Client: My target is the TnpV protein from Eubacteriales: MSYLITYTNVNGYLIPNLTFKSGEQMEQLGKYGFLRRDYLKNHKNSLYQVMLLQDTIGGHLLEVDKVARAREEVILKQLEEKEPLSDKEADQMAWVRAANQHRAIAEEIILRELL

My starting antibody Fv is: VH: QVQLVQSGAEVKKPGSSVKVSCKASGGTFSNYDLSWVRQAPGQGLEWMGGIIPAIDVANYAQKFQGRVTITADESTSTAYMELSSLRSEDTAVYYCARHGLFAGLALGIWGQGTMVTVSS VL: DIQMTQSPSTLSASVGDRVTITCRASRDISSYLAWYQQKPGKAPKLLIYLTRKLHSGVPSRFSGSGSGTEFTLTISSLQPDDFATYYCQQADSSLPYTFGGGTKVEIK

The predicted pose of the binder on its target:
Amino acid sequence: MSYLITYTNVNGYLIPNLTFKSGEQMEQLGKYGFLRRDYLKNHKNSLYQVMLLQDTIGGHLLEVDKVARAREEVILKQLEEKEPLSDKEADQMAWVRAANQHRAIAEEIILRELL
Amino acid sequence: QVQLVQSGAEVKKPGSSVKVSCKASGGTFSNYDLSWVRQAPGQGLEWMGGIIPAIDVANYAQKFQGRVTITADESTSTAYMELSSLRSEDTAVYYCARHGLFAGLALGIWGQGTMVTVSS
Amino acid sequence: DIQMTQSPSTLSASVGDRVTITCRASRDISSYLAWYQQKPGKAPKLLIYLTRKLHSGVPSRFSGSGSGTEFTLTISSLQPDDFATYYCQQADSSLPYTFGGGTKVEIK
């Protein structure tokens, strides 16, 4: 049995064209799932290839994406309690800047665990 | 592998305070949130609060708000829980436990527990 | 706060029995549910996270299912080591995290 592995660009990320369950799962990834995949591909390639062949990579990446999003929401809620965001209707740009900073902090924490 | 080692058992008078420590080893302390969970004799588990060391933010269950303070010292990889105005119903085993990304926000690693007895 | 209701509170069973414990959340928690085992005098031990994912070292006779507000822990063939108290916990993005009241599995 032979596999043909080609790639399709999805939302700026290269996704392998798989006929397995993992191919379908990878179409549903958010940013943390894609970042985890790229880390494995570039820095743990032997493991990545084994997971591809065993059809376990898609499930792993969906799990990572799901838990990373839940953790992000916890961190963001805690940041807002400590540093409340400004009134969005009164000053939308100040709100956007503060919200983006909170997201950057949360992302940095999560990526330290993920990568 | 990560271990959580807690300070030893304490006997306290009503109205006093207790401070329990939880030292992490074998991993990066600031990457992981910590929770404090207590269990009175013969009772279930009760989440008291936790801390996100990376942003130095603690959070508390409403029942303990105002009596509990949770802190962390990254330089020593140690978290602390201080409970004040102790009552006899605070007699319990106090656990620290670690959240982690790869445990789906569940508490994957637990300390051994610290018995705190509040009696006259 | 999200209330977690476990049933039954106590369960008598024999070695080899199939055991099912249920946990109900007061609101939708998606799949953010964990199960813990605790033996007397010991710290709780994580069994299952994300409703159905086995934690490292947990025997395959343990399984989890459910979603949203209704969840189950199943032990397919009860072993002597499985007589313990079991707790569910929601670990949704909403604080506080909350535990169910526990289910004590006793020898029949």

Where does it sit?

Consultant: On target helices, mainly along E63 to K82 and I105 to L114, with R36 also involved. Numbering is sequential along each chain. The structures and outcomes all come from computing and comparing interfaces, not from measurement.

Client: Is a mutant combining heavy-chain I52Y with light-chain Y32N, L50I and Y97N worth pursuing? The original residues touch target I75 and Q78; K66 and A70; E63, K66 and V67; and, faintly, V74.

Consultant: No, it is predicted to bind far worse, with no reliable pose. Losing two aromatic rings or crowding heavy-chain position 52 may contribute, but the effects cannot be separated.

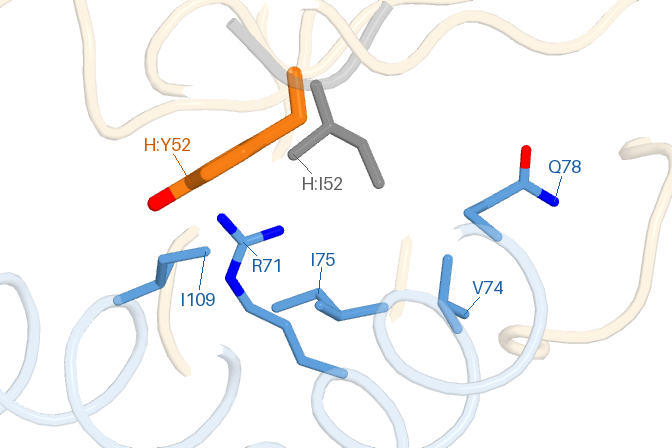
Heavy-chain I52Y laid onto the earlier pose, with the old side chain gray, the new one orange, and target residues including I75 and Q78 blue. Dashes in these pictures mark polar contacts in a single prediction; only those that persist from model to model count as bonds in the text.

Client: Heavy-chain F102 rests against target R36. Is F102M an upgrade or a downgrade?

Consultant: Neither; it is modelled as a sideways move, so F102 stays. Methionine meets target V64 and L114 instead, perhaps trading one patch of packing for an equivalent one.

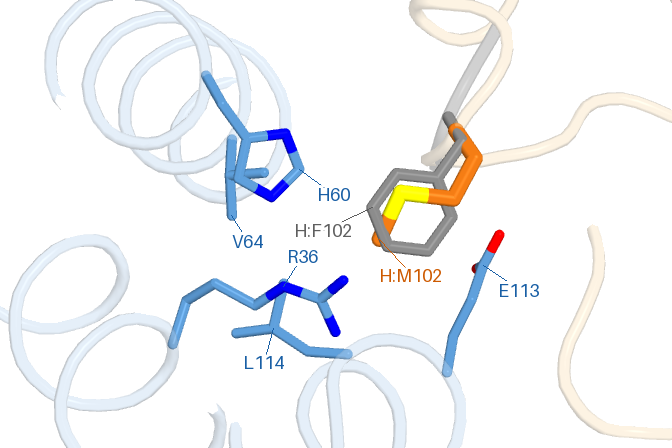
Heavy-chain F102M with target R36, V64 and L114.

Client: Heavy-chain G104 grazes target V67. With only G104A changed, how would affinity compare?

Consultant: Predicted affinity is lower than the running best's. Alanine presses against V67, but light-chain L50 loses its contact with target E63. The added methyl may nudge neighboring loops out of position.

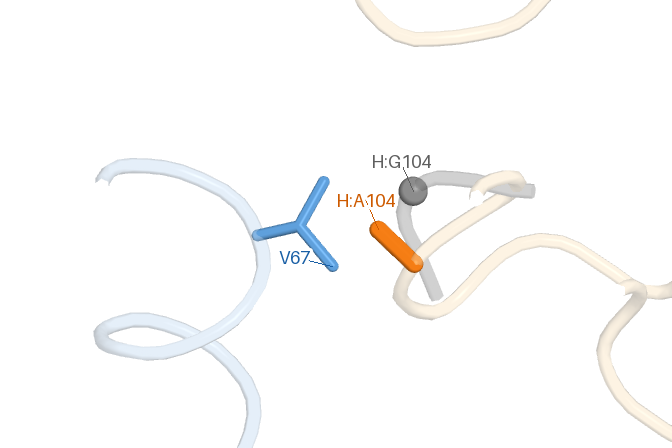
Heavy-chain G104A beside target V67.

Client: Heavy-chain L105 lies against target A70 and R71. Does L105I leave the target bound more firmly?

Consultant: No, less firmly in the prediction, and its placement is uncertain. Isoleucine is similarly hydrophobic but branches nearer the backbone, so shape probably matters here.

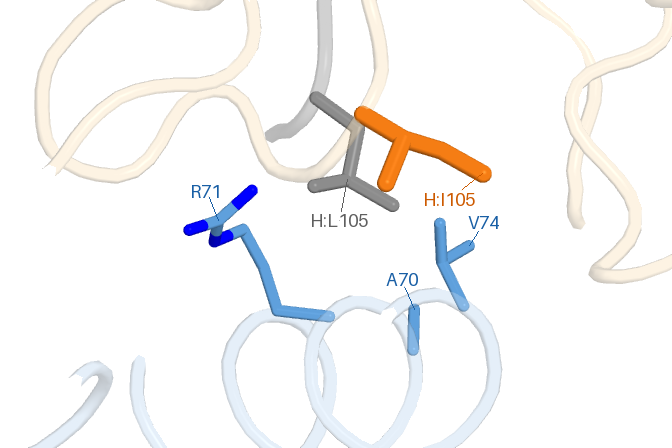
Heavy-chain L105I with target A70, R71 and V74.

Client: Light-chain L50 touches target E63, K66 and V67. Would L50G compromise the hold?

Consultant: Yes, the computed hold is far weaker, and no dependable pose emerges. Glycine removes the whole side chain, probably leaving a gap over that helix.

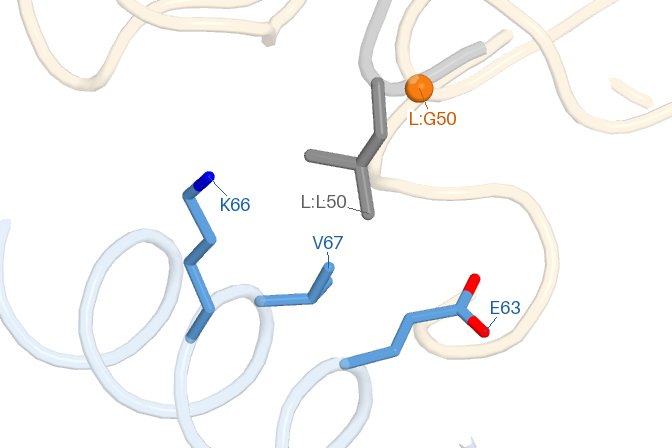
Light-chain L50G with target E63, K66 and V67.

Client: Do heavy-chain I55V, V57D, N59L and L105E together disrupt association? The first three positions cover target Q78, L79 and K82, while L105 meets target A70 and R71.

Consultant: Yes, predicted association is severely disrupted, leaving no trustworthy contacts to read. Putting charges at two hydrophobic positions could be costly, though no single mutation can be blamed. The starting design remains the running best.

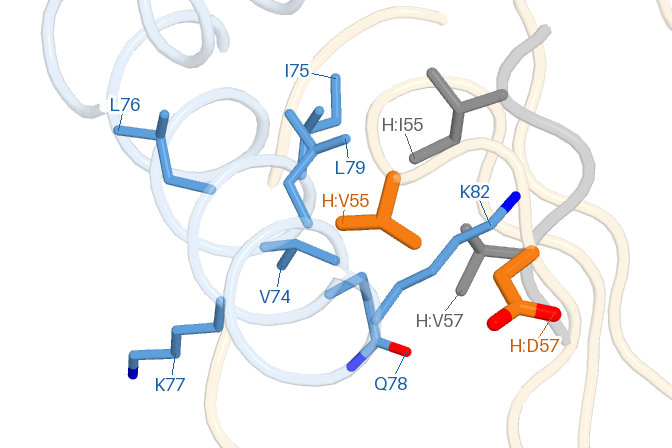
Heavy-chain I55V and V57D laid onto the earlier pose, near target Q78, L79 and K82.

Client: Light-chain S31 hydrogen-bonds to target K66. Is S31D worth pursuing?

Consultant: Yes, it is predicted to bind better and becomes the running best. Aspartate forms a salt bridge with K66, and pairing opposite charges probably explains the gain. Heavy-chain F102 also picks up target L114.

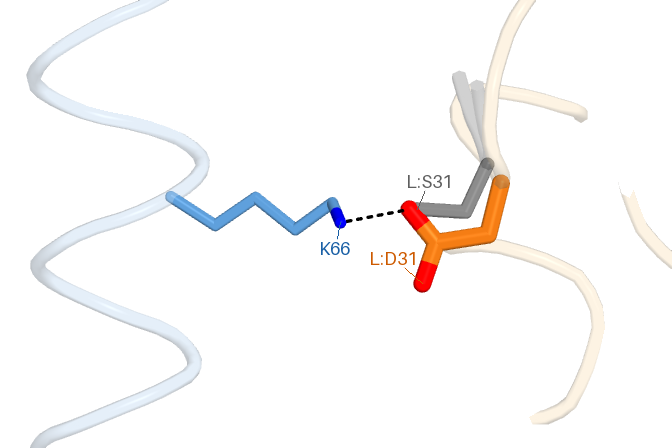
Light-chain S31D beside target K66.

Client: Light-chain S94 now only brushes target K77. Is S94Y an upgrade or a downgrade?

Consultant: Neither, by prediction, so it is not kept. Tyrosine finds no lasting contact with the target, which may be why its bulk makes little difference.

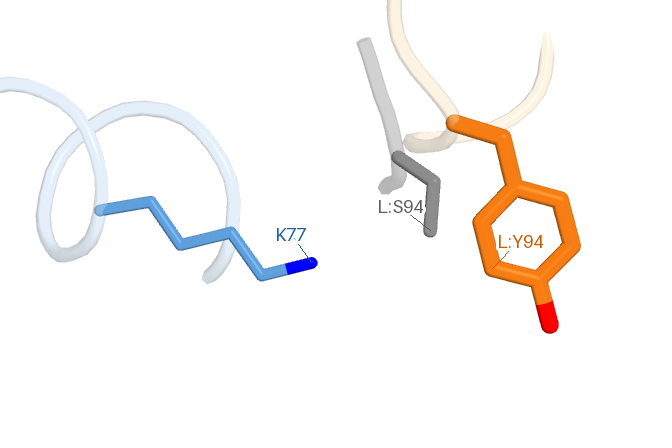
Light-chain S94Y with target K77.

Client: Light-chain Y32 leans on target K66 and A70 and hydrogen-bonds to the K66 backbone. Imagine the running best with only Y32F changed. How would affinity compare?

Consultant: Predicted affinity is higher, and this mutation is carried forward. Phenylalanine gives up the hydrogen bond, keeps both packing contacts and adds target V67. Without the hydroxyl, the ring may settle more comfortably onto this largely nonpolar patch.

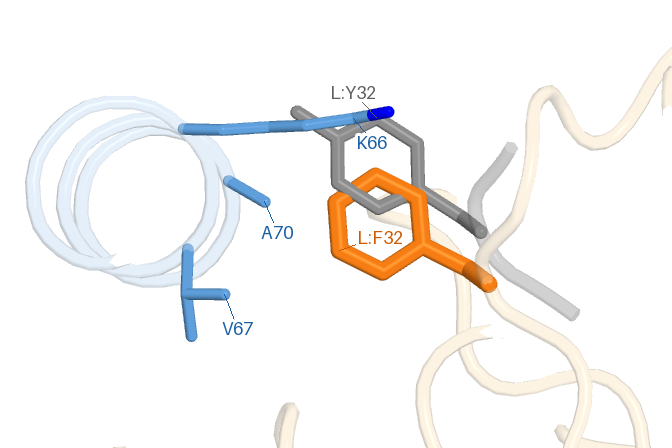
Light-chain Y32F with target K66, V67 and A70.

Client: Light-chain T51 has no consistent target contact. I'm curious whether T51A leaves the target bound more firmly.

Consultant: No, about as firmly in the model, so T51 stays. Alanine does not engage the target either, as expected for a position outside the interface.

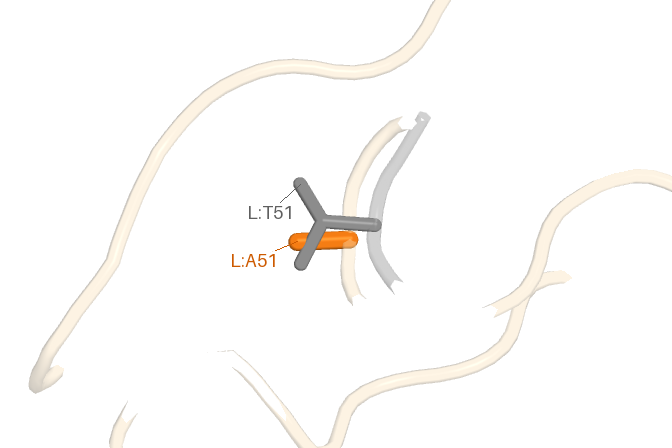
Light-chain T51A, with no target residue close enough to draw.

Client: Would heavy-chain D33E, F102H and L105P with light-chain D31N compromise the hold? D33 and D31 form salt bridges with target R71 and K66, respectively. F102 touches target R36, H60 and L114, and L105 touches target V67, A70 and R71.

Consultant: Yes, the expected hold is far weaker, with no convincing pose, and the mutant is dropped. Proline may distort the loop, and asparagine removes the charge that paired with K66, but their individual costs are unknown.

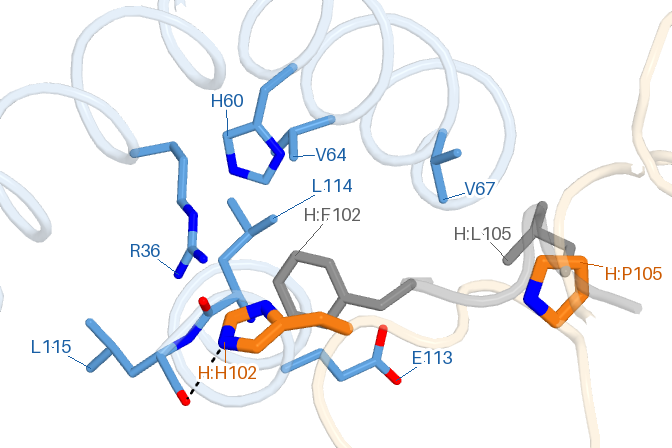
Heavy-chain F102H and L105P with target R36, H60, V67 and L114.

Client: Do light-chain F32Y, S93D, S94T and Y97T disrupt association? F32 covers target K66, V67 and A70; S93 touches target A70 and hydrogen-bonds to E73; S94 and Y97 skim target K77 and V74.

Consultant: Yes, modelled association suffers greatly and the pose is unresolved, so the running best stands. The mutant undoes the favorable phenylalanine and puts an acid near target E73, where repulsion is plausible. Either could contribute.

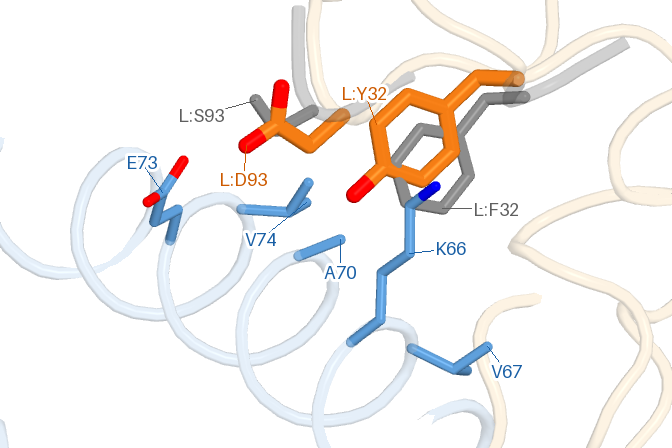
Light-chain S93D and F32Y with target K66, A70 and E73.

Client: Is the mutant with heavy-chain N31Y, D56E, V57L and G104Y worth pursuing? N31 meets target R112, and V57 meets target Q78 and K82. D56 and G104 just reach target K82 and V67, respectively.

Consultant: No, it is predicted to bind far worse. Y31 adds target I109, L57 adds target L79, Y104 sits against target V67 and L114, and E56 makes a backbone hydrogen bond with target K82. However, heavy-chain I52, A54 and I55 lose or exchange partners. The contacts alone do not explain so large a drop. Crowding at position 104 would fit the alanine result, but is not isolated here.

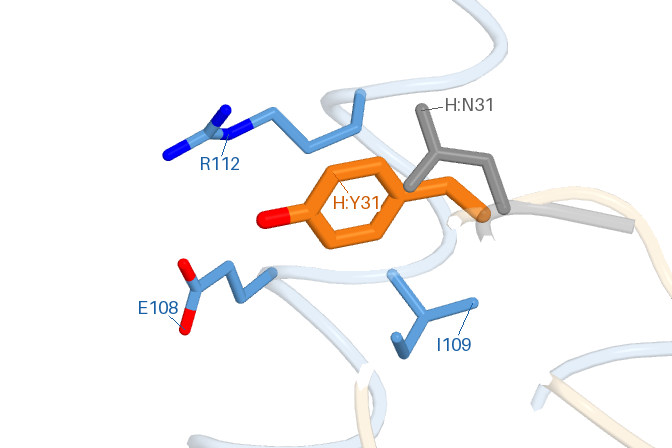
Heavy-chain N31Y with target E108, I109 and R112.

Client: Are heavy-chain D33S and I52L with light-chain D92Y and S94T an upgrade or a downgrade? D33 pairs with target R71, I52 touches target I75 and Q78, D92 has no stable target contact, and S94 grazes target K77.

Consultant: A predicted upgrade, and the new running best. S33 hydrogen-bonds to target R71, L52 lies against target I75 and I109, Y92 reaches target A70, and T94 hydrogen-bonds to target K77. Heavy-chain N59 gains hydrogen bonds to target Q78 and E81, while light-chain S93 swaps its bond to target E73 for a backbone one with K77. The added packing and hydrogen bonds may outweigh the lost salt bridge, but credit belongs to the set.

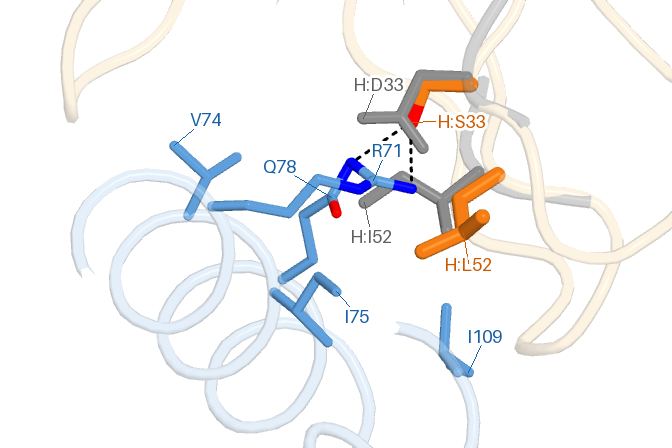
Heavy-chain I52L and D33S with target R71, I75 and I109.

Client: Which design is best overall?

Consultant: That one, with a confident modelled interface and far better predicted binding than the start. It carries heavy-chain D33S and I52L and light-chain S31D, Y32F, D92Y and S94T: VH: QVQLVQSGAEVKKPGSSVKVSCKASGGTFSNYSLSWVRQAPGQGLEWMGGILPAIDVANYAQKFQGRVTITADESTSTAYMELSSLRSEDTAVYYCARHGLFAGLALGIWGQGTMVTVSS VL: DIQMTQSPSTLSASVGDRVTITCRASRDISDFLAWYQQKPGKAPKLLIYLTRKLHSGVPSRFSGSGSGTEFTLTISSLQPDDFATYYCQQAYSTLPYTFGGGTKVEIK

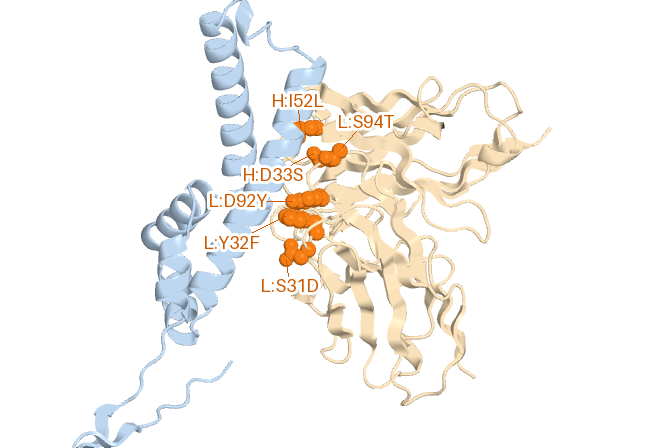
The whole final complex, with the target pale blue, the binder pale orange and side chains that differ from the start as orange spheres.

Client: What does this target want from a binder?

Consultant: The predictions favor hydrophobic cover around target V67 and A70, supplied by heavy-chain L101 and L105 and light-chain F32 and L50. Beside that patch they favor complementary charges: light-chain D31 faces target K66, and the unchanged light-chain K53 faces target E63.

Farther along, heavy-chain L52, A54 and I55 cover target I75, I109 and L79, while heavy-chain S33 and N59 and light-chain T94 supply hydrogen bonds. None of these choices is supported by a single mutation alone.

Methionine is tolerated at heavy-chain 102, as is alanine at light-chain 51. The predictions argue against enlarging heavy-chain G104, replacing heavy-chain L105 even with isoleucine, or stripping the side chain from light-chain L50.